Researcher: The target is an HPt domain-containing protein, with this sequence: MIPGKGYPQSRVDIETLERLSEFGGKKVTIEMIRLFIAYTPNRLKECCDGFYAKNARAVEVAAHSLRSTCGQMGVFGMQKLAEEIEGAAETKSLDGLEPLVTRLVKEFDAVKLELEVKKMELEAGG

The starting minibinder is: MKDLSKKEWKELAELVKEFMPEEFEEVKEPLKSMDYDLLNEDYKNLDEFDQKAFELLVKAVQEK

Here is the predicted structure of the unmutated complex.
Amino acid sequence: MIPGKGYPQSRVDIETLERLSEFGGKKVTIEMIRLFIAYTPNRLKECCDGFYAKNARAVEVAAHSLRSTCGQMGVFGMQKLAEEIEGAAETKSLDGLEPLVTRLVKEFDAVKLELEVKKMELEAGG
Amino acid sequence: MKDLSKKEWKELAELVKEFMPEEFEEVKEPLKSMDYDLLNEDYKNLDEFDQKAFELLVKAVQEK
Repeated sequence: MIPGKGYPQSRVDIETLERLSEFGGKKVTIEMIRLFIAYTPNRLKECCDGFYAKNARAVEVAAHSLRSTCGQMGVFGMQKLAEEIEGAAETKSLDGLEPLVTRLVKEFDAVKLELEVKKMELEAGG
Repeated sequence: MKDLSKKEWKELAELVKEFMPEEFEEVKEPLKSMDYDLLNEDYKNLDEFDQKAFELLVKAVQEK
């Protein structure tokens, strides 16, 4: 086994999704994945738009929503980024946040792919 | 949404607390009192994603 930088660190906590499936069935997990993929792009856009418009309140609101939904889905890396962005925006300090906002968007691209694979596995009976 | 049995209320409270812990604070009163009318009022205070996620959890509890 040769560990790579991203190998042992799935961006999606599988235990979270497995517990959701154990309790509500895989149908619930499939639908939660669909909701997350459908709603997160708009929240990311709101966060980005707010940041570049220097609108700390808009950034705070979008980041708050992202932190909550990422936590629900076990997407703890994005959750942490959103928490940092929310905290900074809450103090009206947007200086230096651009890398975090950019990284949050890029993390979603990878998270979406992982979630789509998991959804396909659940749909295939698995 | 249909009324929940006492068992379903307990299962829903556990599920919300585990998977929507911040949102649990918004709806914990109706979950504690098993008050279906209050639940239907309070969960509307959640944002749109959370409302839909909450509805899925309620449905899952009722369908087992």

Modeller: All structures and binding effects here come from computation, not measurement.

Researcher: Is binding to the target diminished in the binder's E11A+D50E+K52Y variant?

Modeller: Yes, greatly diminished, the prediction says. Originally, binder Asp50 hydrogen-bonds to target Gln72, binder Lys52 lies against target Leu35 and Tyr39, and binder Glu11 has no stable partner. The variant cannot be placed reliably on the target, so the damage can't be traced to one mutation.

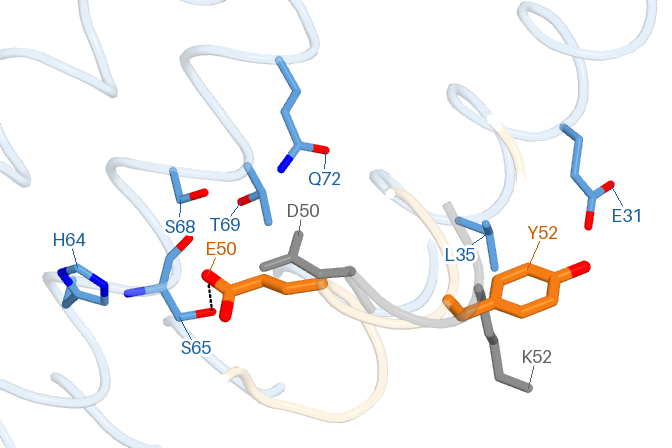
K52Y and D50E near target Leu35, Ser68 and Gln72, with old side chains gray, new ones orange and target residues blue. Dashes in these pictures mark polar contacts in a single prediction; some don't hold up in repeat predictions, and the text doesn't count them.

Researcher: What does E11K do to the binder's affinity?

Modeller: Nothing meaningful; predicted affinity holds steady. The lysine, in helix 1, makes a hydrogen bond to the backbone of target Phe23 that glutamate lacked. That may barely repay the cost of immobilizing a flexible side chain. The starting design remains the incumbent.

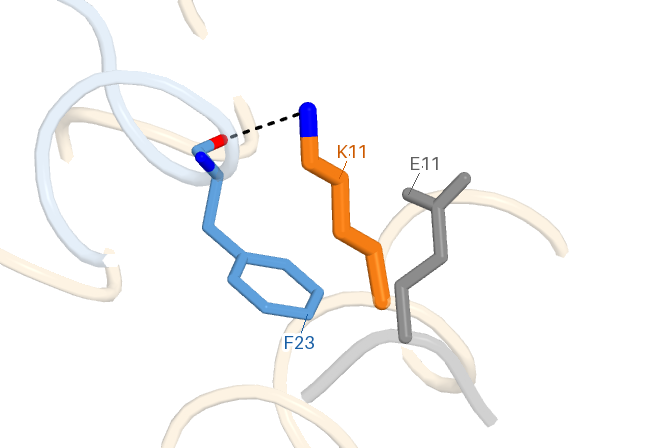
E11K beside target Phe23.

Researcher: What's the effect of K52Y+A60F on binding?

Modeller: Negative, and strongly so in the model, with no dependable binding pose. Binder Ala60, in helix 4, sits against target Gly24, where a phenyl ring may not fit. K52Y has now appeared in both heavy losses, which makes it suspect, though neither isolates it.

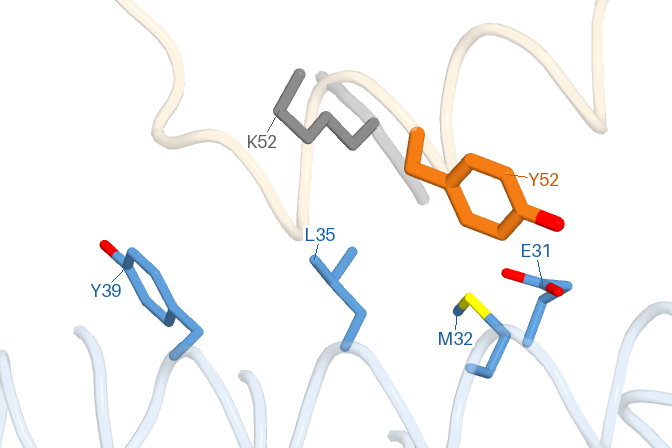
K52Y with target Glu31, Met32, Leu35 and Tyr39.

Researcher: Is F19M+E48Y+L57T deleterious to binding?

Modeller: Yes, it is predicted to be severely deleterious. In the incumbent, binder Phe19 rests on target Arg19 and Leu20, binder Glu48 hydrogen-bonds to target Tyr39, and binder Leu57 grazes target Leu20 and Val28. The variant's placement is uncertain, perhaps because helices 1 and 4 are disturbed together.

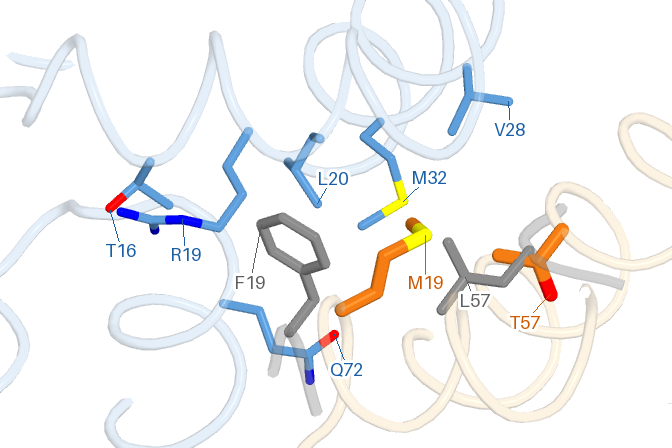
F19M and L57T with target Arg19, Leu20, Val28 and Met32.

Researcher: How should F19L+E23H+L57E be ranked against the incumbent?

Modeller: Below it in predicted binding, again without a trustworthy pose. It removes the binder's Phe19 ring and its Glu23, which hydrogen-bonds from helix 2 to target Ser68 and Gln72. It would also put a charge near the target's nonpolar Leu20 and Val28. Any of these could hurt.

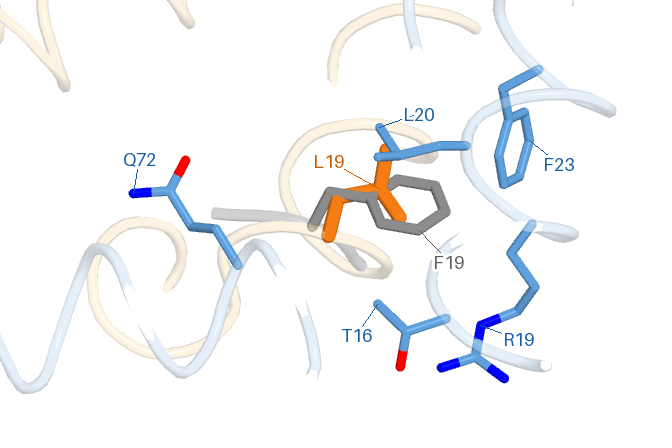
F19L with target Arg19, Leu20 and Phe23.

Researcher: Is binding diminished in the E48D+F49M+L56D variant?

Modeller: Yes, computed binding is sharply diminished, and no clear pose emerges. Binder Phe49 normally nestles among target Leu35, Phe36, Tyr39 and Thr69, while binder Leu56 covers target Glu31, Met32 and Leu35. Aspartate at 56 would plausibly suit neither those greasy residues nor the acid, but its share is unknown.

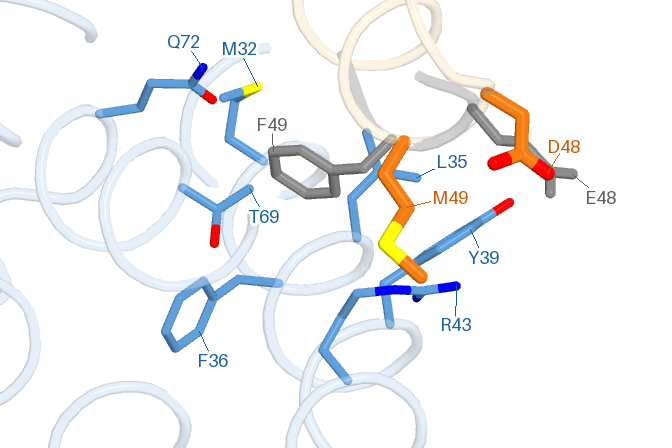
F49M and E48D, overlaid on the earlier design's pose, with target Leu35, Phe36, Tyr39 and Arg43.

Researcher: What does F49L alone do to affinity?

Modeller: Expected affinity stays about the same. Leucine keeps target Leu35, Tyr39 and Thr69 but no longer reaches Phe36. Nearby, binder Asp50 gains a hydrogen bond to target Ser68, and binder Glu23 loses its bond to target Gln72. An aromatic ring seems dispensable here, but the mutation isn't kept.

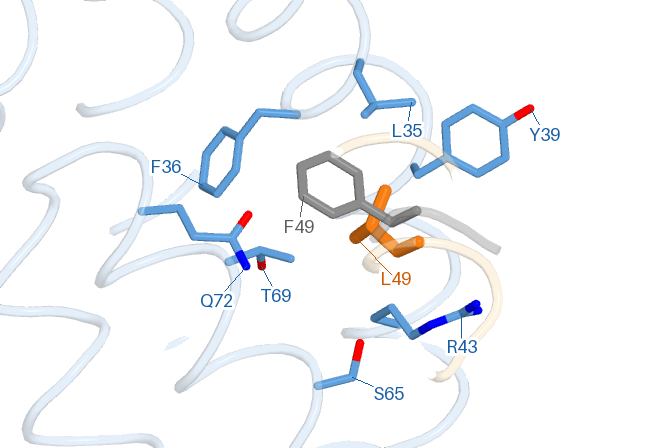
F49L among target Leu35, Phe36, Tyr39 and Thr69.

Researcher: What's the effect of A53V?

Modeller: Neutral, as modelled. Valine touches target Met32 from helix 4 just as alanine does, while binder Leu56 loses target Leu35 and binder Glu23 loses its bond to target Gln72. The extra bulk appears tolerated without benefit, so alanine stays.

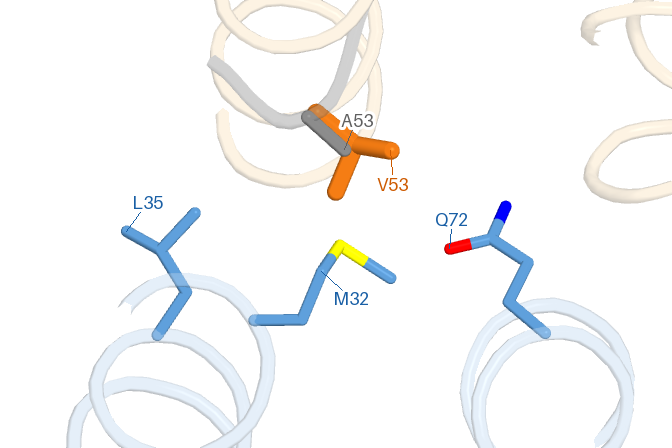
A53V with target Met32, Leu35 and Gln72.

Researcher: Is L15Q+D50E deleterious?

Modeller: Yes, deleterious to predicted binding. Binder Gln15 still meets target Phe23, but an amide is probably a poorer partner for that ring than leucine. The longer binder Glu50 loses the hydrogen bond to target Gln72 and only brushes Ser68. New contacts from binder Leu57, Ala60 and Lys64 to target Phe23 don't compensate.

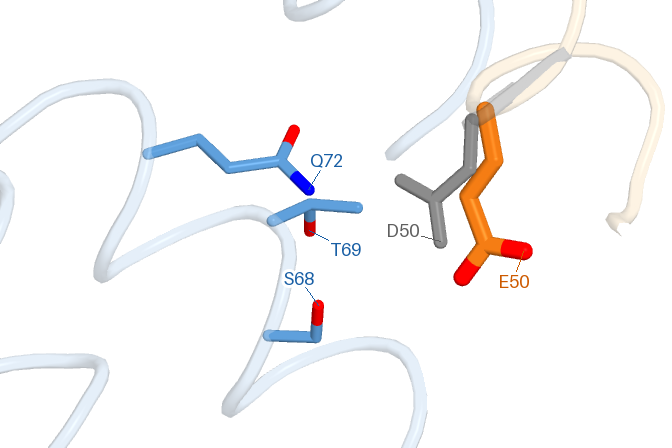
D50E with target Ser68, Thr69 and Gln72.

Researcher: Where does F19M+E22R rank against the incumbent?

Modeller: Below it, by computation. Binder Met19 keeps target Leu20 but loses Arg19. Binder Glu22 forms a salt bridge with target Arg67, and the mutation leaves positive charges close together instead. Repulsion is a likely contributor, though it can't be separated from the lost ring.

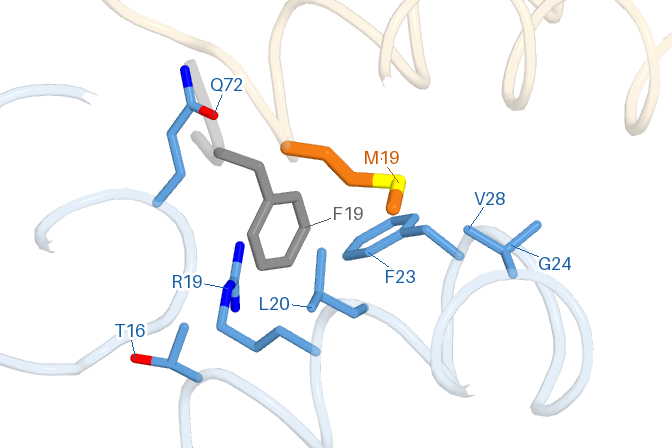
F19M with target Arg19, Leu20 and Phe23.

Researcher: Is binding diminished with E18Q+V61G?

Modeller: Yes, diminished in the model. The salt bridge from binder Glu18 to target Arg19 gives way to a glancing contact from neutral glutamine. Binder position 61 has no lasting target contact either way, but glycine could loosen helix 4.

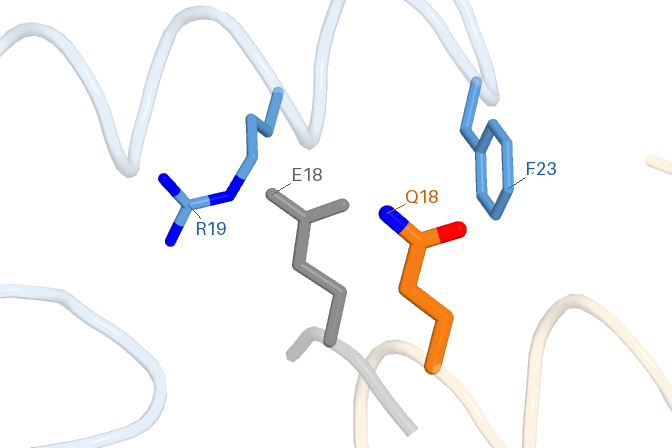
E18Q with target Arg19 and Phe23.

Researcher: What does L57Y+K64R do to affinity?

Modeller: Raises it, according to the prediction. Where binder Leu57 only skimmed target Leu20 and Val28, tyrosine settles against both and reaches Met32. Binder Lys64 hardly met target Phe23, and arginine has no consistent partner. Better filling of the nonpolar patch is the likelier explanation, though unproven. This variant becomes the incumbent.

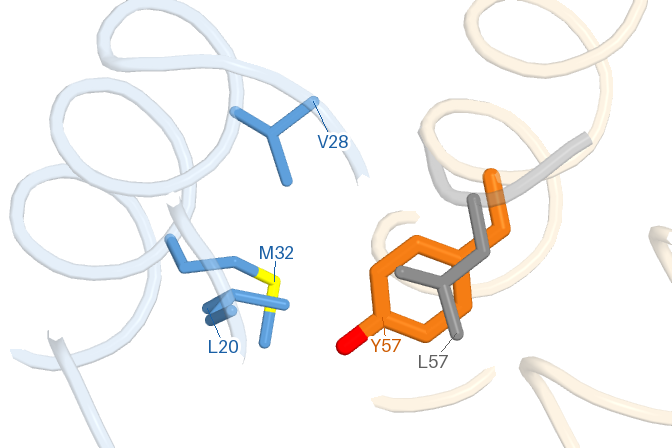
L57Y with target Leu20, Val28 and Met32.

Researcher: What's the effect of L15V?

Modeller: Positive, with a large predicted gain. Valine touches target Phe23 as leucine did, so the differences lie elsewhere. Binder Tyr57 trades target Val28 for Phe23, binder Phe49 reaches target Met73, and binder Glu23 regains its hydrogen bond to target Gln72. The shorter side chain may let the whole binder seat better. L15V is carried forward.

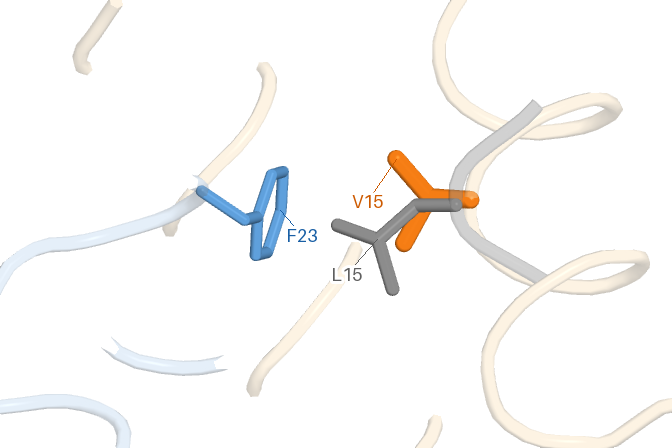
L15V beside target Phe23.

Researcher: Is D47N+L56F deleterious to binding?

Modeller: Yes, highly deleterious, as computed. The incumbent's loop residue Asp47 makes a salt bridge to target Arg43 and a hydrogen bond to Ser65; asparagine merely grazes that serine. Binder Leu56 spans target Val28, Glu31 and Met32, whereas phenylalanine retains only Glu31. Lost charge pairing and poorer nonpolar fit may both matter.

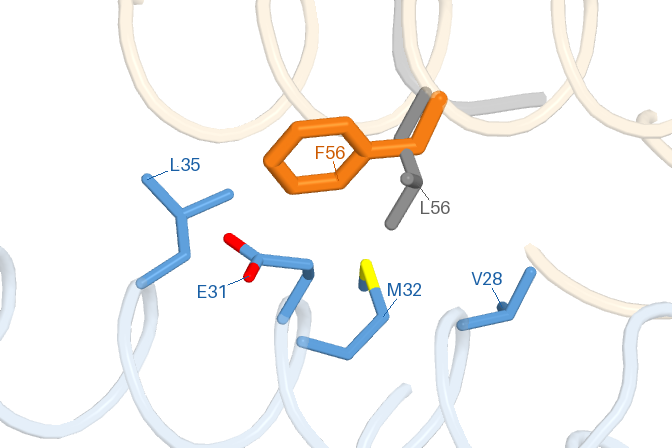
L56F with target Val28, Glu31, Met32 and Leu35.

Researcher: How should F19L+D50P+A60M be ranked?

Modeller: Below the incumbent in expected binding. Binder Leu19 keeps the same partners, and binder Met60 extends from target Phe23 to Gly24 and Val28. However, binder Pro50 gives up the hydrogen bond to target Gln72, binder Tyr57 leaves target Leu20 and Phe23, and binder Val61 also leaves that ring. Those losses may outweigh methionine's added reach.

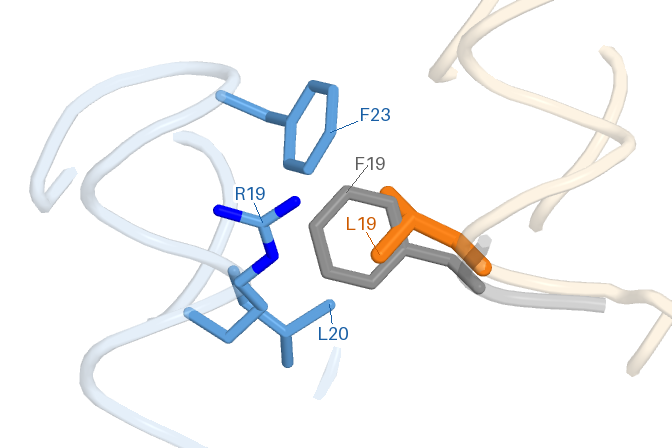
F19L near target Arg19, Leu20 and Phe23.

Researcher: Is binding diminished in the V27L+D50S+A60V variant?

Modeller: No; it is predicted to be enhanced. Binder Ser50 preserves the hydrogen bond to target Gln72 without a charge, binder Val60 offers target Phe23 more nonpolar surface than alanine, and binder position 27 stays off the interface. Binder Phe49 picks up target Gln72, while binder Asp47 loses its bond to target Ser65. The contacts don't single out a cause. All three mutations join the incumbent.

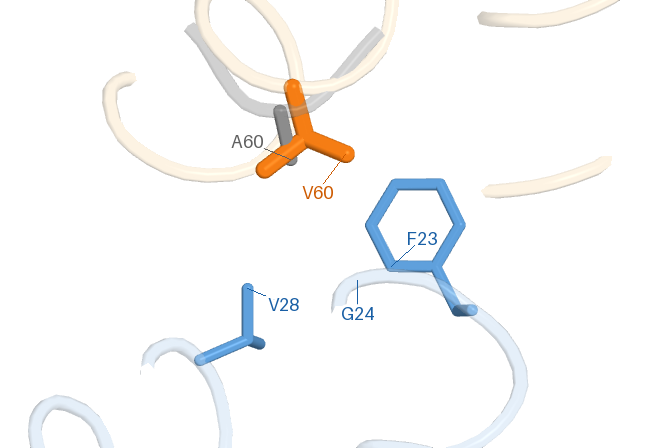
A60V with target Phe23, Gly24 and Val28.

Researcher: What does E23Y+Y57W do to affinity?

Modeller: Lowers it, in the model. Binder Tyr23 leans on target Ser68 but lacks glutamate's hydrogen bonds to Ser68 and Gln72. Binder Trp57 keeps target Leu20 and Phe23 and swaps Met32 for Val28. Binder Val61 also loses target Phe23, and binder Glu63 loses its salt bridge to target Lys27, perhaps because the larger ring shifts helix 4. The incumbent stands.

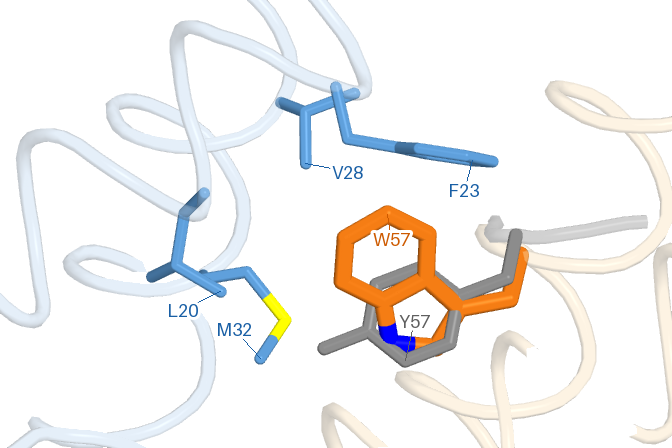
Y57W with target Leu20, Phe23, Val28 and Met32.

Researcher: Which design is best overall?

Modeller: The one carrying L15V+V27L+D50S+L57Y+A60V+K64R. It has a confidently modelled interface and is predicted to bind far better than the start. Its sequence is: MKDLSKKEWKELAEVVKEFMPEEFEELKEPLKSMDYDLLNEDYKNLDEFSQKAFELYVKVVQER

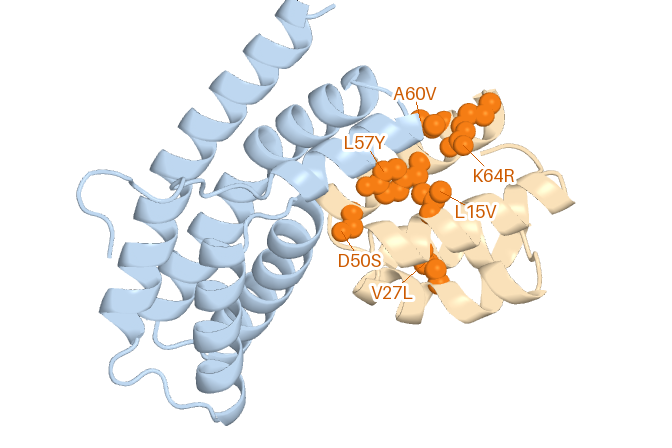
The final complex, with the target pale blue, the binder pale orange and side chains that differ from the start as orange spheres.

Researcher: What does this target want from a binder?

Modeller: The predictions favor closely fitted nonpolar side chains around target Phe23, which binder Val15, Phe19, Tyr57, Val60 and Val61 surround. Valine at 15 is the only gain isolated to a single mutation; tyrosine at 57 and valine at 60 arrived with others. Along binder helix 4, Phe49, Ala53 and Leu56 cover the patch around target Met32 and Leu35, with leucine tolerated at 49 and valine at 53.

Around that core, they favor acids facing the target's basic residues: binder Glu18, Glu22, Glu48 and Glu63 pair with target Arg19, Arg67, Arg43 and Lys27, respectively. They also favor hydrogen bonds to target Ser68 and Gln72, supplied by binder Glu23 and a short polar residue at 50.

What to avoid is less certain, because every loss involved combined mutations. On the binder, the predictions lean against replacing Phe19, removing the acids at 18, 22, 23 or 47, and placing glutamate or proline at 50 or an acid at 56 or 57. They also caution against bulk for its own sake: Tyr52, Phe56, Trp57, and Phe60 or Met60 appear only in variants expected to bind more weakly.